The target is a bacterial DUF1653 domain-containing protein.

Target sequence: MKIGKYQHYKGKTYEVIGIAQHSETLEELVVYRAPYKSVEFGENVLWVRPLKMFGESIKIDGKDVPRFKYIGRG

Starting nanobody, numbered sequentially along its chain: QVQLQESGGGLVQAGGSLRLSCAASGSTISGKLAGWYRQAPGKQREFVAISGDVRANYAGSVKGRFTISRDNAKNTVYLQMNSLEPEDTAVYYCNVKDDGDDYWGQGTQVTVSA

In silico complex, binder last:
């Protein structure tokens, strides 16, 4: 998996920082930053998501679309 | 896709209480963020409260007066509103966040009279 900027299929962009392992389960988690402010969560929040879910494709209008598409380093 | 239906709005005197409910269908709310927003006439929609499965965040203006809760078995989110003030008058919207999508209900009117 490449480090850098990814675009969610709904259009927002995120910065993938790396892949972490859950210390008790060994599940791989993508660590990514939302470069946005929100009143709900604050600014520049670090999120985690299972690698499987981050890397999967979804169906939109009968086509397979990546959930997150690599768009460069930045 | 998640469909949301709010209920429990109404007219109440200042100092009173109301409990809003939001029934979700089409998908489970377990593992997802669900919350409440409100919009008063002539104003932008503003954040009220949001809940994950474990913790909740509140807007400063409602903290200590409002409590968000959820019942994942009933697929339902609640907003207990205490010590209501006229400034709380708004249409209240339920929100569920799912993978970058925001799903909204139709809203329920809350009116607080002096």
């Amino acid at each position: 998996m490449k480090i850098g900027k990814y675009q969610h299929y709904k259009g927002k962009t995120y910065e993938v920082i790396g892949i972490a392992q859950h210390s008790e389960t060994l599940e791989e988690l993508v660590v990514y930053r939302a470069p946005y402010k929100s009143v709900e969560f604050g600014e520049n929040v670090l999120w985690v998501r299972p690698l499987k879910m981050f890397g999967e494709s979804i169906k939109i209008d009968g086509k397979d679309v990546p959930r997150f598409k690599y768009i460069g380093r930045g | 896709q998640v469909q949301l239906q709010e209920s429990g709005g109404g007219l109440v005197q200042a100092g009173g209480s109301l409990r809003l409910s939001c029934a979700a269908s089409g998908s489970t709310i377990s593992g997802k963020l669900a919350g409440w927003y409100r919009q008063a006439p002539g104003k932008q929609r503003e954040f009220v409260a949001i809940s994950g499965d474990v913790r909740a965040n509140y807007a400063g203006s409602v903290k200590g007066r409002f409590t968000i809760s959820r019942d994942n078995a009933k697929n339902t989110v609640y907003l207990q509103m205490n010590s209501l003030e006229p400034e709380d008058t708004a249409v209240y919207y339920c929100n569920v966040k799912d993978d970058g999508d925001d799903y909204w209900g139709q809203g329920t009117q809350v009116t607080v009279s002096a």

All structures and binding outcomes described here are computed predictions, and none comes from an experiment.

The mutation D99L, in the nanobody's CDR3, is predicted to be harmless, ranking about level with the starting design. Asp99 hydrogen-bonds to the target's His8, rests against its Tyr9 and forms a salt bridge with its Arg67. Leucine instead lies against Arg49 and Arg67 and reaches His8 through the backbone. The pose shifts, and the binder's Asp101 picks up a salt bridge to Arg67 while its Leu33 meets the target's Trp47, which may offset the loss. The starting design remains the template, the best design so far and the basis of the next mutant.

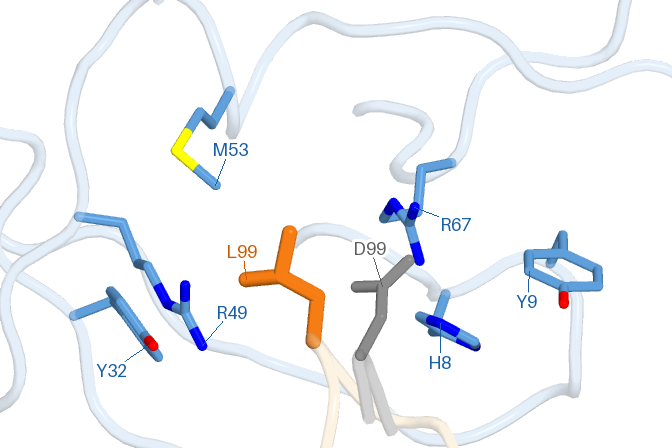
D99L, with the old side chain in gray, the new one in orange, and target residues including His8, Arg49 and Arg67 in blue. These views use one predicted model apiece and draw its polar contacts as dashes; the discussion ignores those that don't recur across predictions.

The mutant L33I/K97Y/D99A ranks worse than the template. It reshapes Leu33 in CDR1, which touches the target's Phe41, replaces Lys97, which grazes the target's Glu40, and removes the charge of Asp99. No reliable pose emerges, so the responsible mutation cannot be identified.

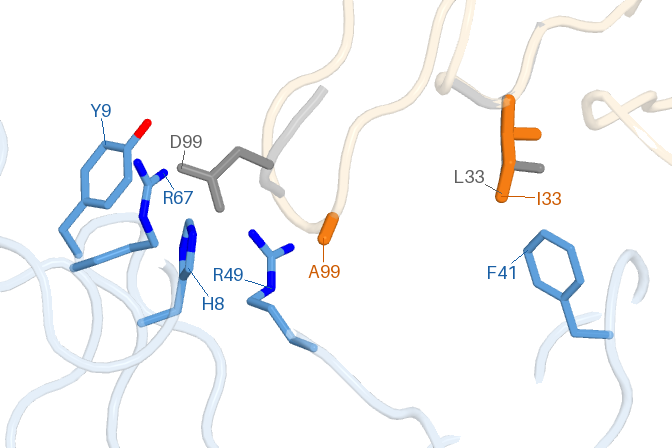
D99A and L33I laid onto the earlier design's pose, near the target's His8, Phe41 and Arg67.

L33F/G100Y/D101Q is predicted to boost binding. Phe33 keeps the contact with the target's Phe41 and extends to its Trp47. Where Gly100 only brushed the surface, Tyr100 lies against the target's His8 and Tyr14 and hydrogen-bonds to its Tyr32. Gln101 trades a salt bridge with the target's Lys10 for a hydrogen bond. The added rings plausibly suit these aromatic patches, though this mutant alone cannot divide the credit. It becomes the template, in which the binder's Lys97 also pairs with Glu40, and its Asp99 with both Arg49 and Arg67.

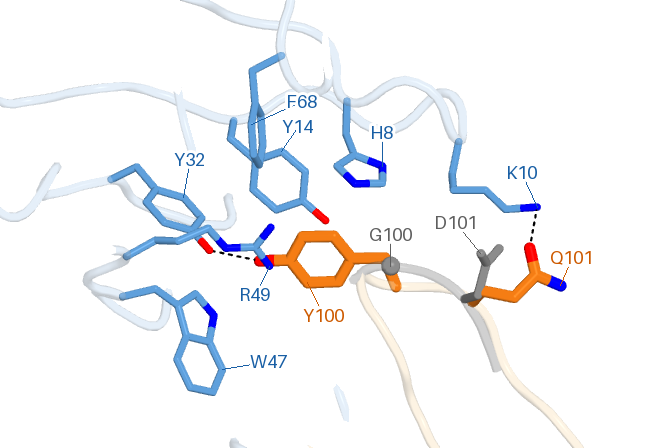
G100Y and D101Q beside the target's His8, Lys10, Tyr14 and Tyr32.

F33L/V54T/Y100G ranks far worse. Leu33 reaches the target's Phe41 but not its Trp47, and Gly100 gives up the tyrosine's packing and hydrogen bond. Binder position 54, in CDR2, makes no lasting contact as either valine or threonine. The salt bridge from the binder's Lys97 and a hydrogen bond from its Asp99 to His8 also disappear, suggesting that the rings help hold their neighbors in place.

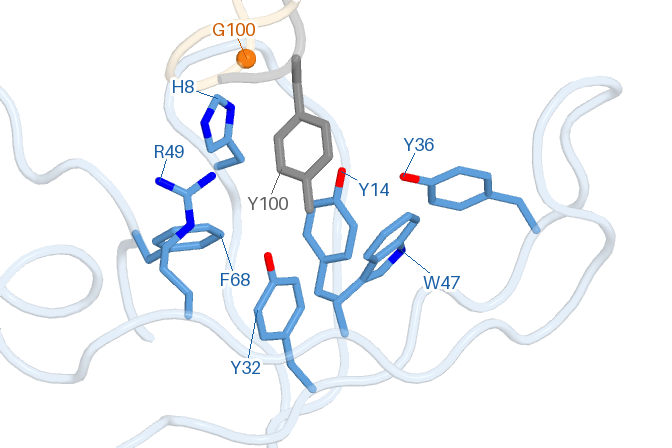
Y100G with the target's His8, Tyr14, Tyr32 and Trp47.

A large drop in binding is predicted for K97T/D99N/Y100W. Thr97 loses the salt bridge to the target's Glu40, and Asn99 retains only a hydrogen bond to Arg49 from the aspartate's network. Trp100 makes broad contact with the target's His8, Tyr14, Arg49 and Phe68, hydrogen-bonding to Tyr14 instead of Tyr32. The lost charge pairs may outweigh that packing, but tryptophan's own effect is unresolved.

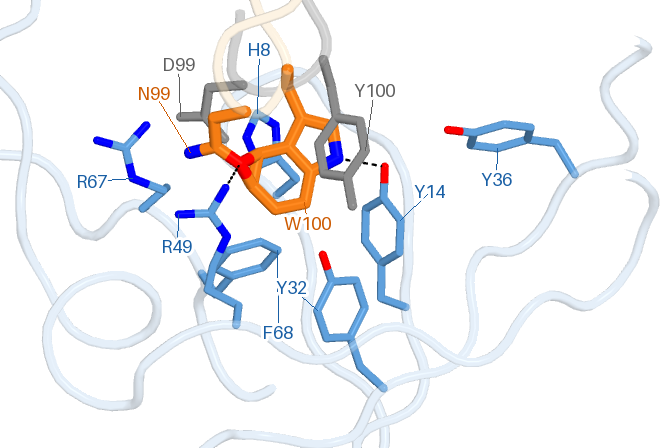
Y100W and D99N among the target's His8, Tyr14, Arg49, Arg67 and Phe68.

F33L/I50L/Q101Y is predicted to be very harmful. In the template, Phe33 and the CDR2 residue Ile50 both lean on the target's Phe41, Ile50 also touches Glu40, and Gln101 bonds to Lys10. The mutant cannot be placed with confidence, leaving the damage unassigned.

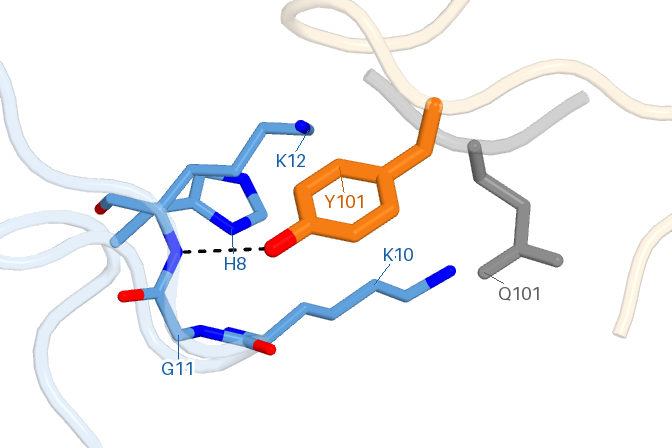
Q101Y near the target's His8, Lys10, Gly11 and Lys12.

On its own, N57F in CDR2 ranks far worse and gives no dependable pose. Asn57 hydrogen-bonds to the backbone of the target's Glu40. A phenyl ring cannot make that bond and is much bulkier, so this spot probably calls for a compact polar group.

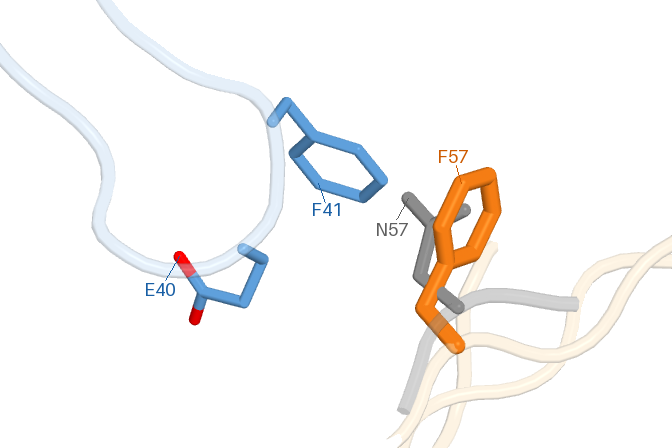
N57F next to the target's Glu40 and Phe41.

Y100R is predicted to diminish binding. Arginine loses the tyrosine's contacts with the target's His8, Tyr14 and Tyr32, and bonds to Tyr9 through its backbone instead. The binder's Asp98 and Asp99 gain backbone hydrogen bonds in the target's Tyr9–Lys10 stretch, while Gln101 stops packing against Lys10. These new bonds apparently cannot replace a well-seated ring.

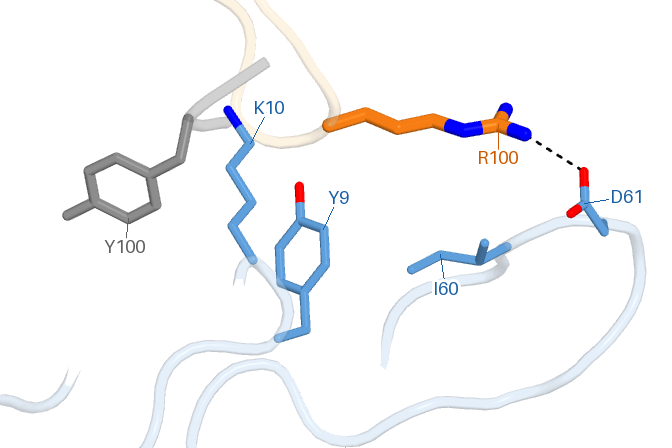
Y100R, with the old binder laid onto the new pose, near the target's Tyr9, Lys10, Ile60 and Asp61.

With I50S/K97R/Y100M, the design ranks far worse and its placement is uncertain. Serine removes most of the hydrophobic bulk that Ile50 sets against the target's Glu40 and Phe41, and methionine lacks the ring and hydroxyl of Tyr100. Arginine preserves the charge at binder position 97, but whether it would be tolerated alone is unknown.

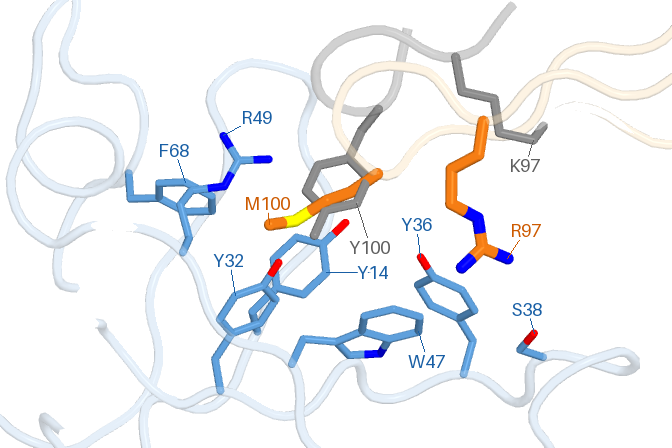
Y100M and K97R with the target's Tyr14, Tyr32, Tyr36 and Trp47.

D99F is predicted to be strongly harmful, and no convincing complex forms in the model. The template's Asp99 bonds to the target's His8 and bridges its Arg49 and Arg67, a positively charged site well suited to a carboxylate. Leucine was tolerated here in the starting design, with a shift in pose. The ring may simply be too large, or the present template may rely more on the charge.

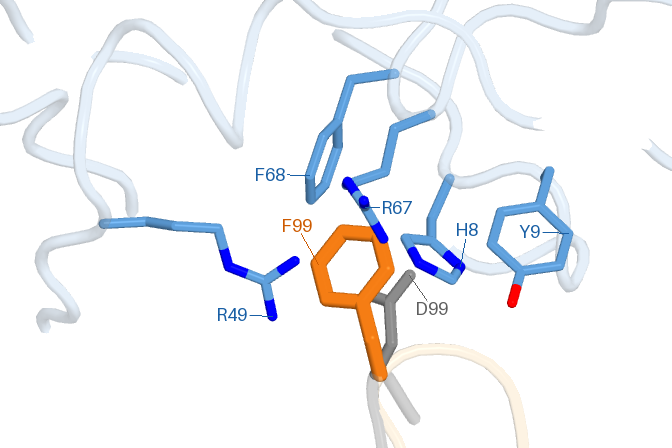
D99F laid onto the earlier design's pose, among the target's His8, Arg49 and Arg67.

F33Y, which adds only a hydroxyl, ranks far worse. Phe33 nestles against the target's Phe41 and Trp47, where there may be neither room nor a partner for a polar tip. This remains an inference, since the mutant has no trustworthy pose.

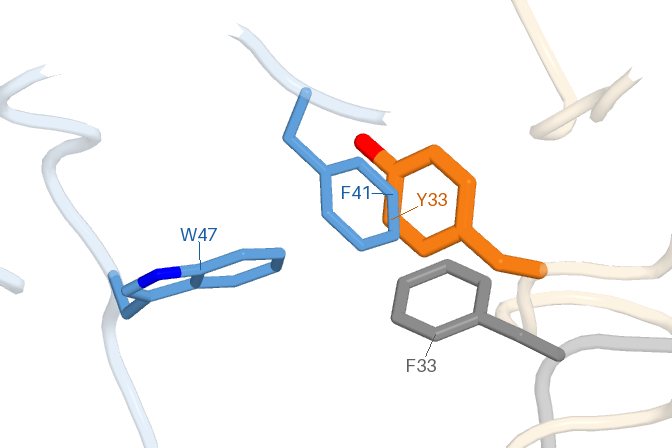
F33Y beside the target's Phe41 and Trp47.

Made alone, Y100G is predicted to weaken binding. Glycine abandons the target's His8, Tyr14 and Tyr32 and just skims Lys10, and new contacts between the binder's Asp99 and the target's Tyr9 do not make up the difference. This isolates a contribution from Tyr100. The drop is smaller than for F33L/V54T/Y100G, hinting that Phe33 contributes too, although V54T clouds the comparison.

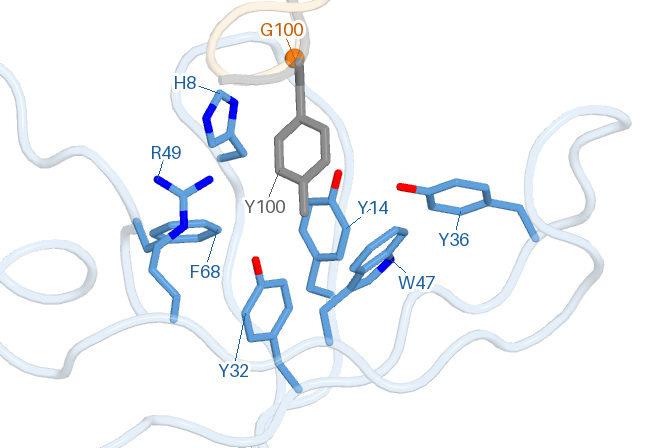
Y100G near the target's His8, Tyr14, Tyr32 and Phe68.

For F33T the prediction is a steep loss of binding, with no settled pose. Threonine is short and partly polar, and probably cannot span the target's Phe41 and Trp47 as phenylalanine does. Together with F33Y, it suggests that this site is sensitive to both size and polarity.

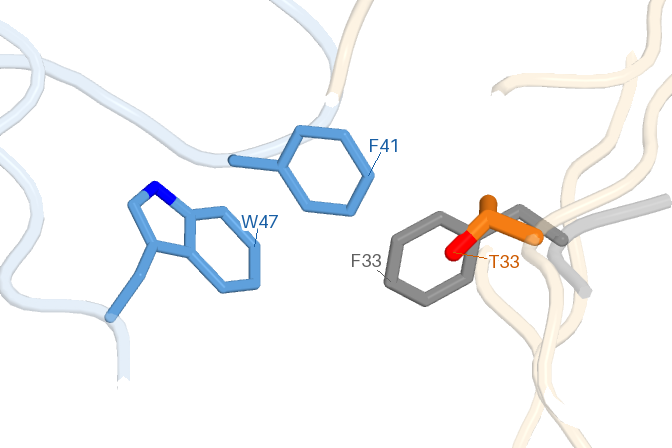
F33T with the target's Phe41 and Trp47.

K97P ranks far worse. Proline forfeits the salt bridge to the target's Glu40, and the binder's Tyr100 leaves His8, Tyr14 and Tyr32 for the target's Ile60, while Asp98 and Asp99 form backbone bonds to the target's Lys10 and Tyr9. Proline's constrained backbone likely redirects CDR3, so the cost cannot be attributed to charge alone.

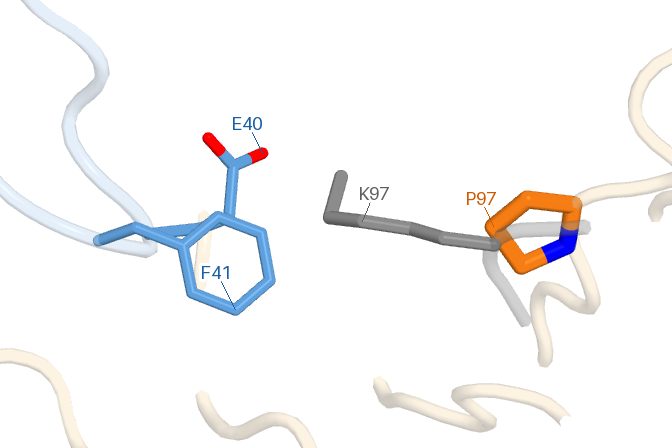
K97P near the target's Glu40 and Phe41.

Removing a hydroxyl with Y100F is predicted to be harmful. Phe100 still touches the target's Tyr14 but loses the hydrogen bond to Tyr32 and the packing against His8, while the binder's Asp99 gains a bond to Tyr9. The hydroxyl thus appears to anchor the ring at position 100, whereas the same group is unwelcome at binder position 33.

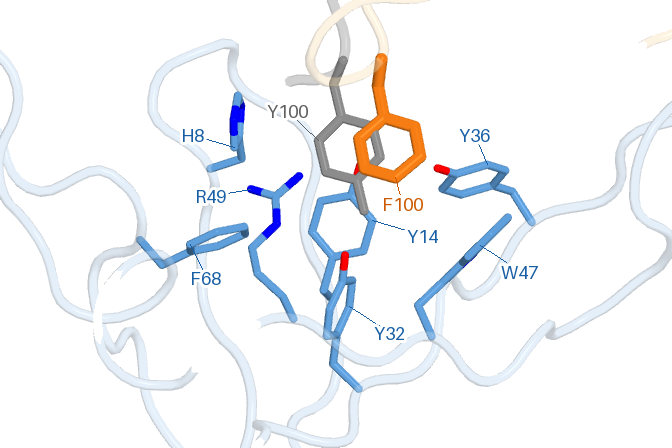
Y100F among the target's His8, Tyr14 and Tyr32.

D98W is predicted to boost binding greatly. Asp98 has no persistent partner on the target, whereas Trp98 packs against its helical residue Met53, which the binder's Asp99 now touches as well. A broad indole suits methionine's flexible, nonpolar side chain, and probably adds buried surface without sacrificing an existing contact. This mutant becomes the template.

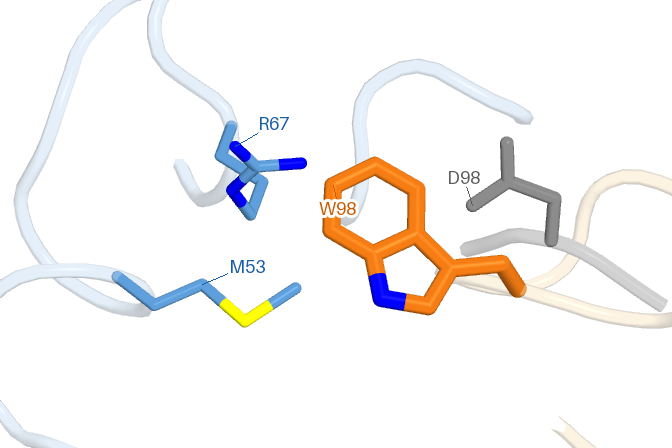
D98W beside the target's Met53 and Arg67.

The best design overall carries L33F/D98W/G100Y/D101Q. It ranks far better than the starting nanobody, and its interface is modelled with confidence.

Final sequence: QVQLQESGGGLVQAGGSLRLSCAASGSTISGKFAGWYRQAPGKQREFVAISGDVRANYAGSVKGRFTISRDNAKNTVYLQMNSLEPEDTAVYYCNVKWDYQDYWGQGTQVTVSA

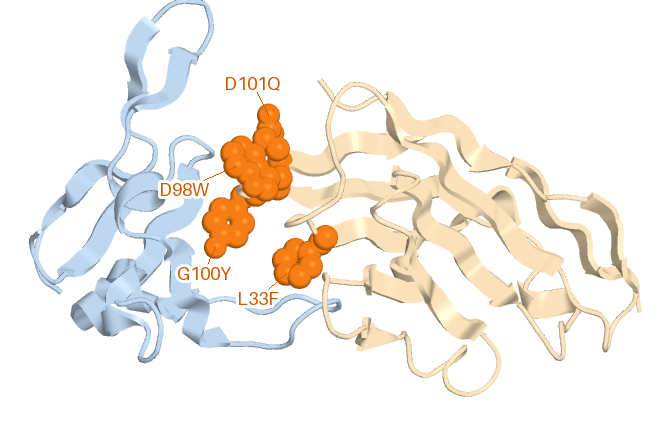
The whole final complex, with the target in pale blue, the binder in pale orange and the side chains that differ from the start as orange spheres.

The predictions favor a binder that combines aromatic packing with well-placed charges. Around the target's Val39–Phe41 loop, they favor phenylalanine at binder position 33 against Phe41 and Trp47, a small hydrogen-bonding residue such as Asn57 for the Glu40 backbone, and Lys97 for the Glu40 carboxylate. The binder's Ile50 and its framework residues Tyr37 and Phe47 complete this patch, though none is tested individually. Further along CDR3, the predictions favor tryptophan at 98 over the target's Met53, aspartate at 99 among its His8, Arg49 and Arg67, and tyrosine at 100, with the ring on His8 and Tyr14 and the hydroxyl on Tyr32. The binder's Gln101 rests against Lys10, with no separate evidence of benefit. The substitutions to avoid, by these predictions, are tyrosine or threonine at 33, phenylalanine at 57 or 99, proline at 97, and glycine, arginine or phenylalanine at 100.